# Changing a minibinder against an MD-2-related lipid-recognition protein

The target is an MD-2-related lipid-recognition domain-containing protein from Actiniaria.

Target sequence: MKFLCGAAILLFLLCEARAKKVKFQDCGSKKGELISVDLTPCSSDPCVIKRGANASGVITFIPHEVVTSSKVLAYAIFGLIPVPLPLPNSDGCKGYGLTCPLKSGKQVELVFEHYIDQTFPTGHLTLKAELKDQDSDVVICGKIPMTLE

Starting binder sequence: MEEKEKLLEKMEKYFPGNEEGQKIMKAGFNYYYGDEDYFKYFKEKFKDNFDEDLKKDINEALEWMKAILKLLQ

Here is the predicted structure of the unmutated complex.
Amino acid sequence: MKFLCGAAILLFLLCEARAKKVKFQDCGSKKGELISVDLTPCSSDPCVIKRGANASGVITFIPHEVVTSSKVLAYAIFGLIPVPLPLPNSDGCKGYGLTCPLKSGKQVELVFEHYIDQTFPTGHLTLKAELKDQDSDVVICGKIPMTLE
Amino acid sequence: MEEKEKLLEKMEKYFPGNEEGQKIMKAGFNYYYGDEDYFKYFKEKFKDNFDEDLKKDINEALEWMKAILKLLQ
Repeated sequence: MKFLCGAAILLFLLCEARAKKVKFQDCGSKKGELISVDLTPCSSDPCVIKRGANASGVITFIPHEVVTSSKVLAYAIFGLIPVPLPLPNSDGCKGYGLTCPLKSGKQVELVFEHYIDQTFPTGHLTLKAELKDQDSDVVICGKIPMTLE
Repeated sequence: MEEKEKLLEKMEKYFPGNEEGQKIMKAGFNYYYGDEDYFKYFKEKFKDNFDEDLKKDINEALEWMKAILKLLQ
């Protein structure tokens, strides 16, 4: 687990990374249903996310169509102003725990992990995450408020 | 080669298939390099709804764009 403390050399202690099912607002899930979002580490809602560390999560959803290819998009939202986030991998069918084609009606989990660099400003923001299908239609869209420290 | 031109050439790489996101990031990068008024894009978009609260949000977004710019360089 990438969130193990580097102190694993100290008496085989494991850092406990707490996951939390967070509130989200649907923002246009047309070709699927967003079921839940779990963020790690998170001990409050909204989550307080620490810079200089990894954050991970699980997005649970049900596609309402067959999804043969997919694109992941993410934004930091400040009021009405979206800032797109560069993702090292935008292919939703590879590296997120999804196996395409996704079947209509079958619940699946999108799993992600990302290092949060310390150059990012602290403060409130809303994370918007989208998964688009092969026709660029929105499968799921969720907005998750959070605080970056 | 100018760092700005290098970054602008990579917009599709960093934000694939995200035309609106690319427009916003290009506006922020141009402002950071002193070439364009970043607020002009949002003034045109929001027109009569462009107020001090929106300006504050735009400034917070700009600070994030600066951080992204540093990571992409």

All structures and binding outcomes here are computational estimates, and none has been measured.

## Ile24→Val and Gly34→Leu

After Ile24→Val and Gly34→Leu, the binder is predicted to bind about as well as its parent, the starting design. In the binder's second helix, Ile24 rests on target Pro82, whereas the shorter valine meets target Pro84, exchanging one nonpolar contact for another. Binder loop position 34 has no lasting contact with the target as either residue. Neither change is kept.

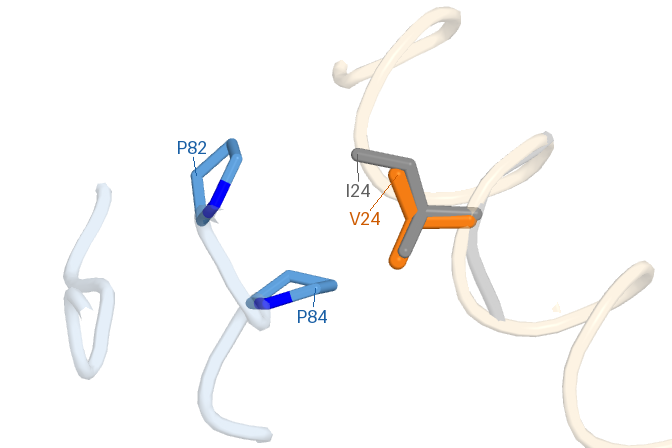
Ile24→Val beside target Pro82 and Pro84, with the old side chain gray, the new one orange and target residues blue. These views use one predicted model apiece and draw its polar contacts as dashes; the text follows the consensus of the predictions, so the two can differ.

## Phe46→His

When Phe46→His is applied, binding is expected to stay about the same. Phe46, in the binder's third helix, lies against target Leu80 and Ile81. Histidine retains only Leu80, which binder Leu54 now also reaches, so a smaller, more polar ring seems tolerable here. The parent keeps phenylalanine.

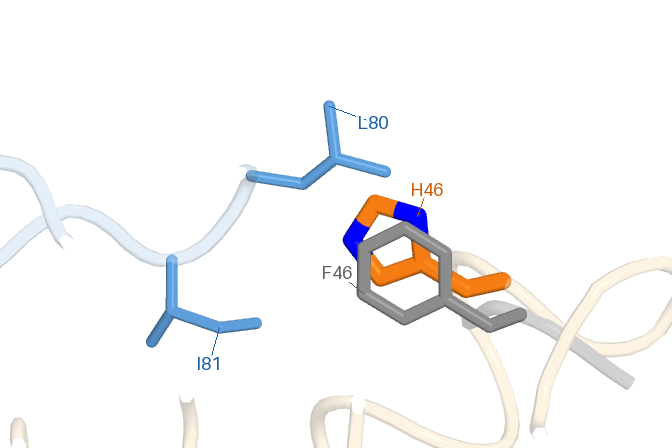
Phe46→His with target Leu80 and Ile81.

## Phe15→Tyr and Met65→Ile

The variant carrying Phe15→Tyr and Met65→Ile is predicted to outperform the parent in binding the target. At binder loop position 15, tyrosine preserves the ring's contacts with target Pro84, Leu85 and Pro86 and adds a hydrogen bond to the backbone of Pro84. In the binder's fourth helix, Ile65 meets target Val83 as methionine did.

The added bond may anchor the loop, and the less flexible isoleucine may settle into place more readily, but the two contributions cannot be separated. This variant becomes the parent.

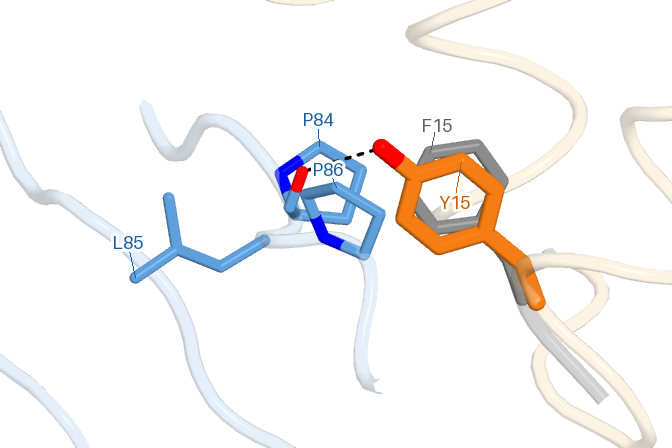
Phe15→Tyr with target Pro84, Leu85 and Pro86.

## Pro16→Arg and Met25→Ala

After Pro16→Arg and Met25→Ala, the binder is predicted to bind more loosely. Pro16, in a binder loop, only grazes target Lys71 and Ser90, and arginine finds no stable partner. In the second helix, alanine gives up the contact that binder Met25 makes with target Pro84. Binder Tyr15 also loses target Leu85 and Pro86, and binder Leu72 loses Pro86, although binder Ala67 gains target Thr119. Lost nonpolar bulk, a floppier loop or both could be responsible. The parent stands.

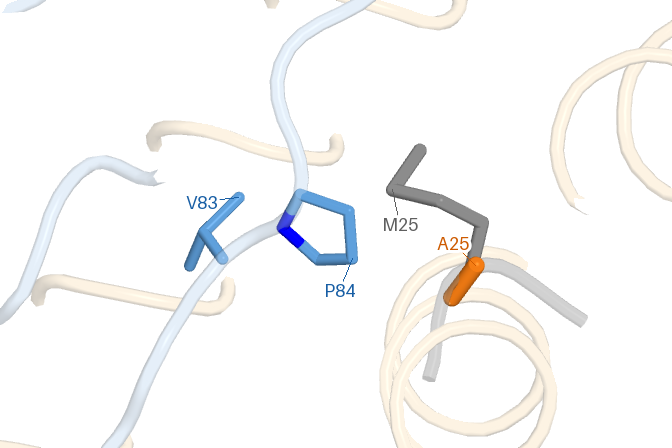
Met25→Ala with target Val83 and Pro84.

## Tyr15→Pro and Ala67→Ile

When Tyr15→Pro and Ala67→Ile are applied, the hold on the target is expected to weaken. Proline in the binder's loop still touches target Pro84, but forfeits the hydrogen bond and the contacts with target Leu85 and Pro86. Ile67, in the binder's fourth helix, extends alanine's contact with target Phe120 to Thr119 and Pro121. Elsewhere, binder Asn18 settles against target Tyr75 and binder Leu72 leaves target Pro86. Losing the tyrosine plausibly outweighs the gains, and both changes are dropped.

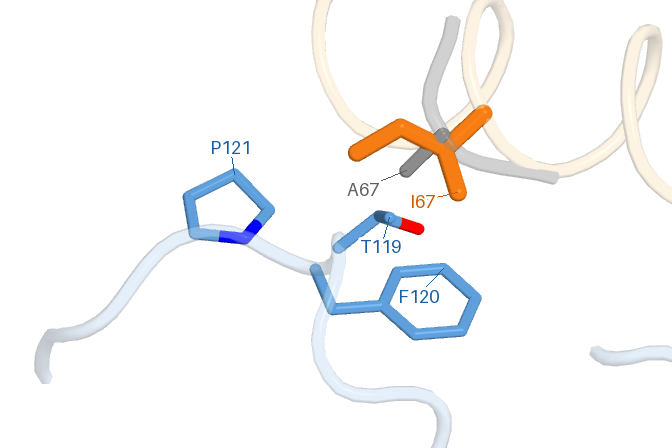
Ala67→Ile with target Thr119, Phe120 and Pro121.

## Tyr14→His and Phe46→Thr

Carrying Tyr14→His and Phe46→Thr, the binder is expected to bind less well than the parent. Position 14, in its first helix, only brushes target Pro86 and Leu87 with either ring. Threonine at binder position 46 loses both target Leu80 and Ile81, and binder Leu72 loses target Pro86. Threonine may be too short to stand in for a ring, though a cost from His14 cannot be excluded. The parent is retained.

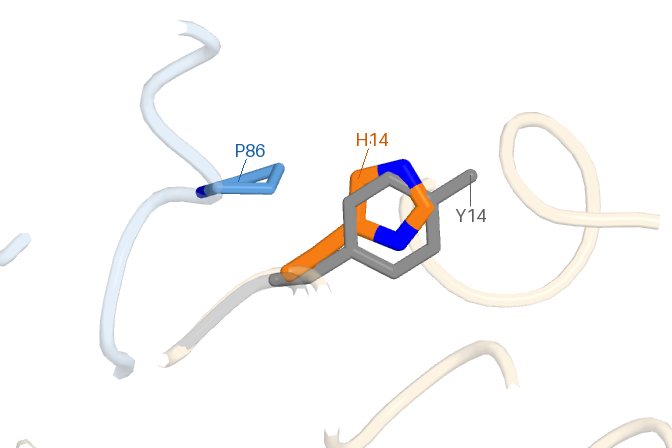
Tyr14→His with target Pro86.

## Glu63→Lys

After Glu63→Lys, predicted binding is weaker. Glu63, in the binder's fourth helix, hardly reaches target Pro121, while lysine lies against it. The contacts do not explain the decline, although reversing the charge might disturb local electrostatics. An added contact need not be an improvement, and glutamate stays.

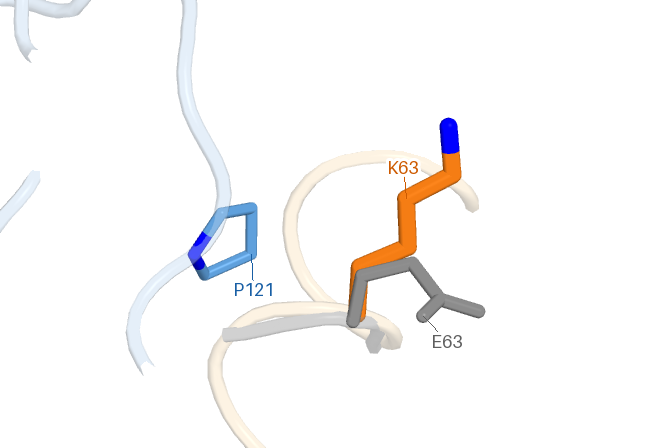
Glu63→Lys with target Pro121.

## Asn18→Tyr and Asp57→Tyr

With Asn18→Tyr and Asp57→Tyr applied, binding is expected to weaken. Binder loop residue Asn18 touches target Leu73 and hydrogen-bonds to target Tyr75. Tyrosine keeps Leu73, reaches target Pro84 and bonds instead to the backbone of target Ala74. In the fourth helix, binder Tyr57 adds target Gly79 to aspartate's contact with Phe78. Binder Tyr14 gains target Leu87, while binder Phe46 loses target Leu80. The bulky rings may shift the overall fit, but neither can be singled out. Both are discarded.

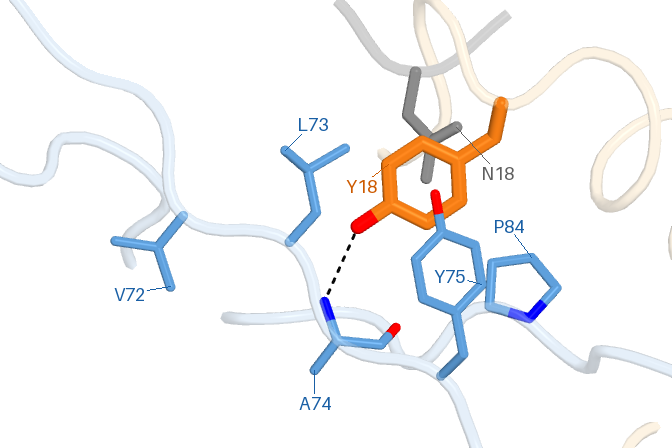
Asn18→Tyr with target Val72, Leu73, Ala74, Tyr75 and Pro84.

## Leu72→Ile

The variant bearing Leu72→Ile matches the parent in predicted binding. Near the end of the binder's fourth helix, either isomer rests on target Pro86, which suggests that the branching of the side chain matters little here. Leucine remains.

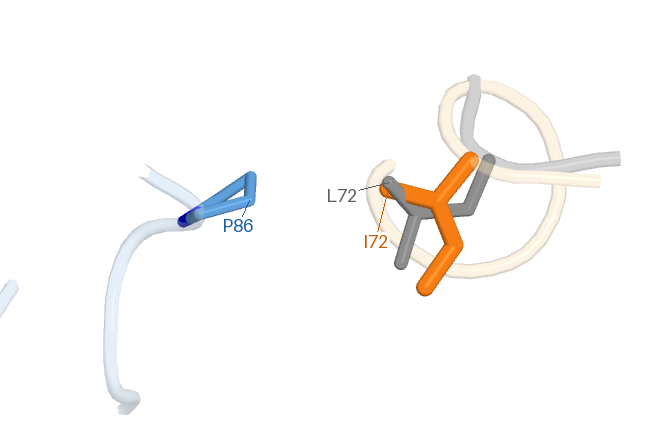
Leu72→Ile with target Pro86.

## Asn18→Asp

After Asn18→Asp, the binder is predicted to bind as before. Aspartate loses the contact with target Leu73 but preserves the hydrogen bond to target Tyr75. It resembles asparagine in size and can also accept a hydrogen bond, which may suffice in this parent. The change is not carried forward.

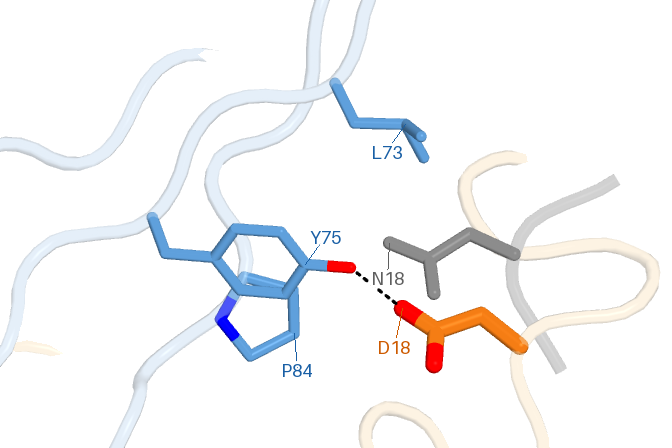
Asn18→Asp with target Leu73, Tyr75 and Pro84.

## Leu72→Phe

When Leu72→Phe is introduced, modelled affinity remains much the same. The ring takes over leucine's contact with target Pro86. Binder Tyr14 also gains target Leu87 and Pro88, and binder Pro16 gains target Ser90, without evident benefit. Binder position 72 appears to accept several nonpolar shapes, and the parent is unchanged.

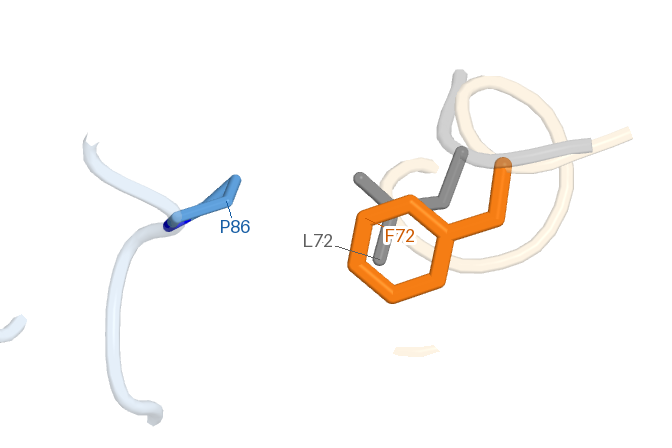
Leu72→Phe with target Pro86.

## Glu2→Asp

A binder carrying Glu2→Asp is expected to bind about as well as the parent. Position 2, at the start of its first helix, makes no sustained contact with the target in either form, and the charge is conserved. Glutamate is retained.

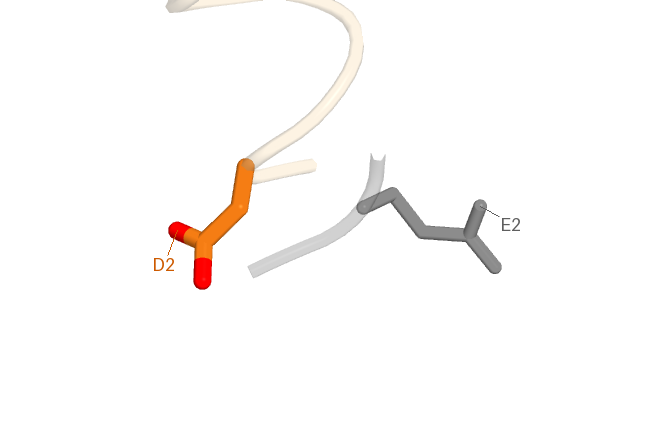
Glu2→Asp, with the old binder laid onto the new pose and no target residue near enough to draw.

## Met25→Gly

After Met25→Gly, the binder is predicted to bind far more loosely. Methionine lies against target Pro84, which glycine scarcely reaches. New contacts from binder Pro16 to target Ser90 and from binder Asp57 to target Ile81 do not compensate. Together with the earlier alanine variant, this suggests that the position needs nonpolar bulk, and glycine may also destabilize the second helix. Methionine stays.

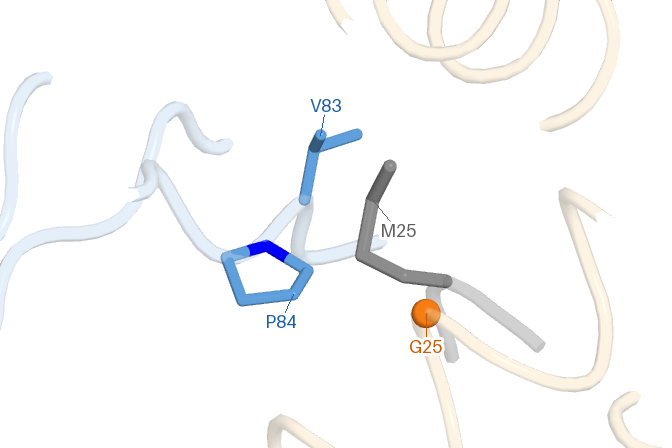
Met25→Gly with target Val83 and Pro84.

## Phe42→Glu and Glu60→Pro

When Phe42→Glu and Glu60→Pro are combined, binding is expected to weaken. Phe42, in the binder's third helix, covers target Ile81. Glutamate loses that contact, and binder Phe46 loses Ile81 too. At binder position 60, proline touches target Phe78 as glutamate did. A charged group is a poor partner for isoleucine, and proline may strain the fourth helix, so either change could contribute. Neither is kept.

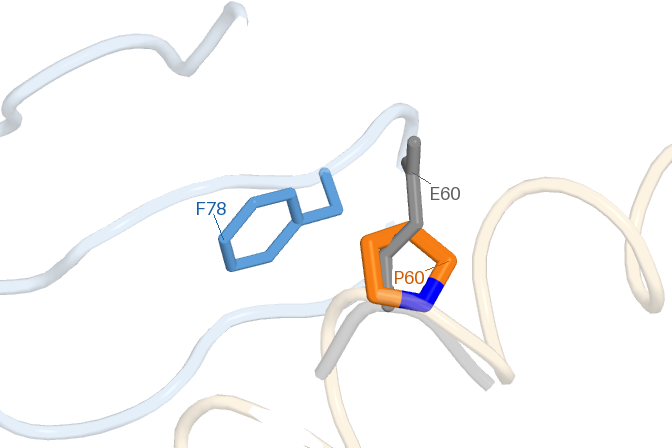
Glu60→Pro with target Phe78.

## Ile24→Trp

The variant with Ile24→Trp falls far below the parent in predicted binding. In this parent, binder Ile24 contacts target Pro82 and Pro84, while tryptophan contacts target Ile81 and Pro82. Since valine appears tolerated, the likely difficulty is fitting a large, rigid indole against this target strand. Isoleucine is retained.

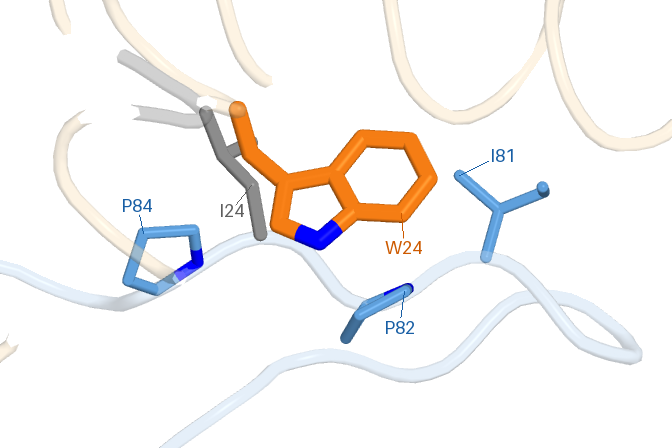
Ile24→Trp with target Ile81, Pro82 and Pro84.

## Ala61→Tyr and Leu72→Glu

After Ala61→Tyr and Leu72→Glu, both in its fourth helix, the binder is predicted to hold the target less tightly. Tyrosine adds target Val83 to alanine's contact with Ile81, while glutamate abandons leucine's contact with target Pro86. Along the same helix, binder Trp64, Ile65 and Leu71 lose target Ala76, Val83 and Asp117, respectively.

There are gains elsewhere: binder Tyr14 forms a backbone hydrogen bond with target Leu87, and binder Pro16 meets target Pro88 and bonds through its backbone to target Ser90. The large ring may wedge the helix away, though the new charge could also be costly. The parent stands.

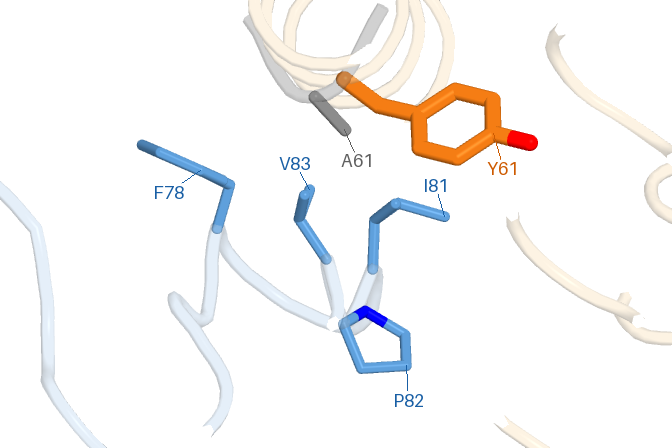
Ala61→Tyr with target Phe78, Ile81, Pro82 and Val83.

## Tyr14→Lys

When Tyr14→Lys is applied, binding is expected to strengthen. Tyrosine only skims target Pro86 and Leu87, whereas lysine settles against Pro86. Its flexible hydrocarbon stem may fit the proline ring better than tyrosine or histidine does, leaving the charged tip in water. Binder Leu72 loses target Pro86, so that contact appears dispensable. This variant becomes the parent, with Lys14 joining Tyr15 and Ile65.

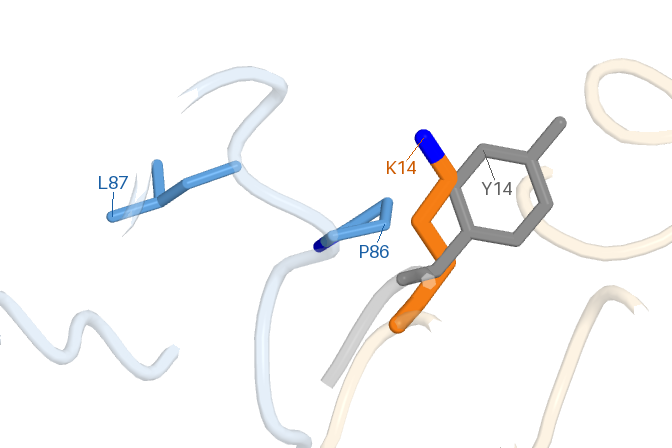
Tyr14→Lys with target Pro86 and Leu87.

## Asn18→Asp and Asn49→Glu

The binder carrying Asn18→Asp and Asn49→Glu is predicted to bind less well than the new parent. Its Asp18 keeps the hydrogen bond to target Tyr75 and gains target Leu73, and its Ile24 gains target Pro84. Binder loop position 49 has no persistent target contact before or after.

These contacts do not account for the loss. Asn18→Asp alone is roughly neutral in the earlier parent, so the cause could be Glu49, the combined negative charge or the new background. Both changes are dropped.

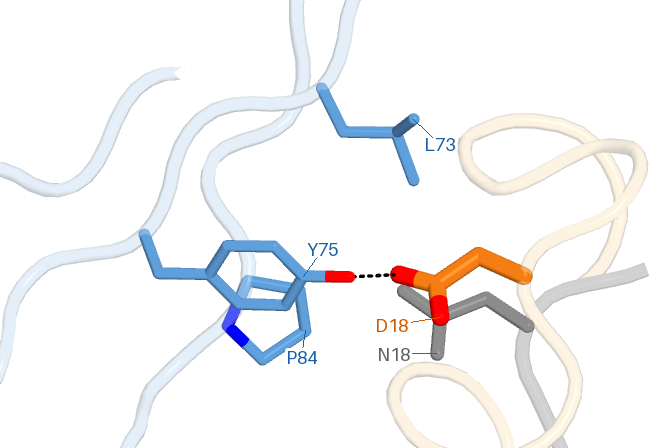
Asn18→Asp beside target Leu73, Tyr75 and Pro84.

## Glu63→Pro

After Glu63→Pro, the binder is expected to bind much as before. Both residues only graze target Pro121. Binder Asn18 gains packing against target Leu73 and Tyr75, and binder Leu54 against target Leu80, while binder Ile68 loses target Phe120. Proline usually disrupts helices, so this tolerance is surprising. It suggests that lysine's earlier cost here comes from something other than removing glutamate. The parent is kept.

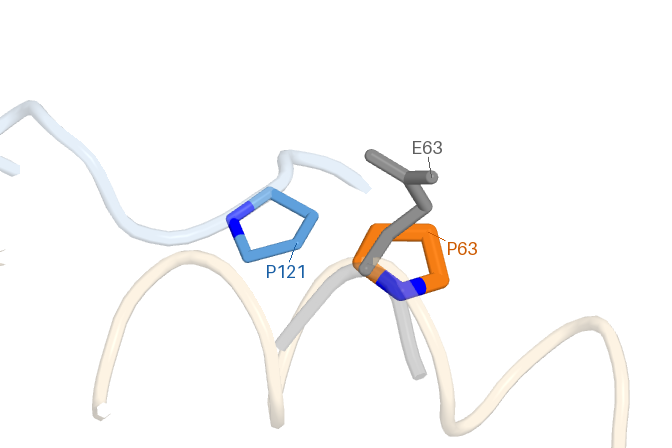
Glu63→Pro with target Pro121.

## The final design and what the target favors

The best design carries Tyr14→Lys, Phe15→Tyr and Met65→Ile. It is predicted to bind far better than the starting design, and its interface is modelled with confidence.

Final binder sequence: MEEKEKLLEKMEKKYPGNEEGQKIMKAGFNYYYGDEDYFKYFKEKFKDNFDEDLKKDINEALEWIKAILKLLQ

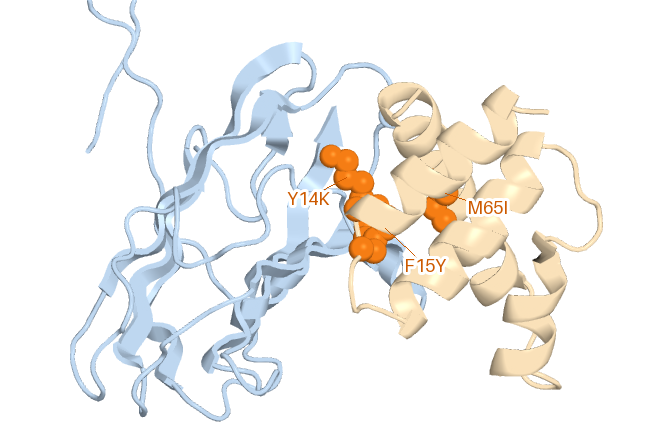
The final complex, with the target pale blue, the binder pale orange and the side chains that differ from the start as orange spheres.

The predictions favor a largely nonpolar surface fitted around the target's Phe78 to Pro86 stretch and its Phe120. Binder Trp64, which no variant alters, makes the broadest contact, meeting target Ala76, Phe78, Leu85, Phe120, Pro121, Leu125 and Leu148. Binder Phe42, Phe46, Leu54, Ile58 and Ala61 surround target Ile81, binder Ile65 meets target Val83, and binder Ala67, Ile68 and Leu71 cover target Phe120.

On the binder, the favored residues include lysine at 14, reaching target Pro86, and tyrosine at 15, combining ring packing with a hydrogen bond to the target backbone, although its benefit is seen only together with Ile65. The models also favor a small polar residue at 18 for target Tyr75, a compact branched one at 24 and methionine's long side chain at 25 for target Pro84. Position 46 accepts phenylalanine or histidine, and 72 accepts several nonpolar shapes.

The predictions argue most clearly against tryptophan at binder position 24 and glycine at 25, and also against lysine at 63. Paired changes suggest, less certainly, avoiding bulk at 61 and the loss of rings at 15, 42 and 46. Throughout, predicted binding seems to depend more on how side chains fit than on adding contacts.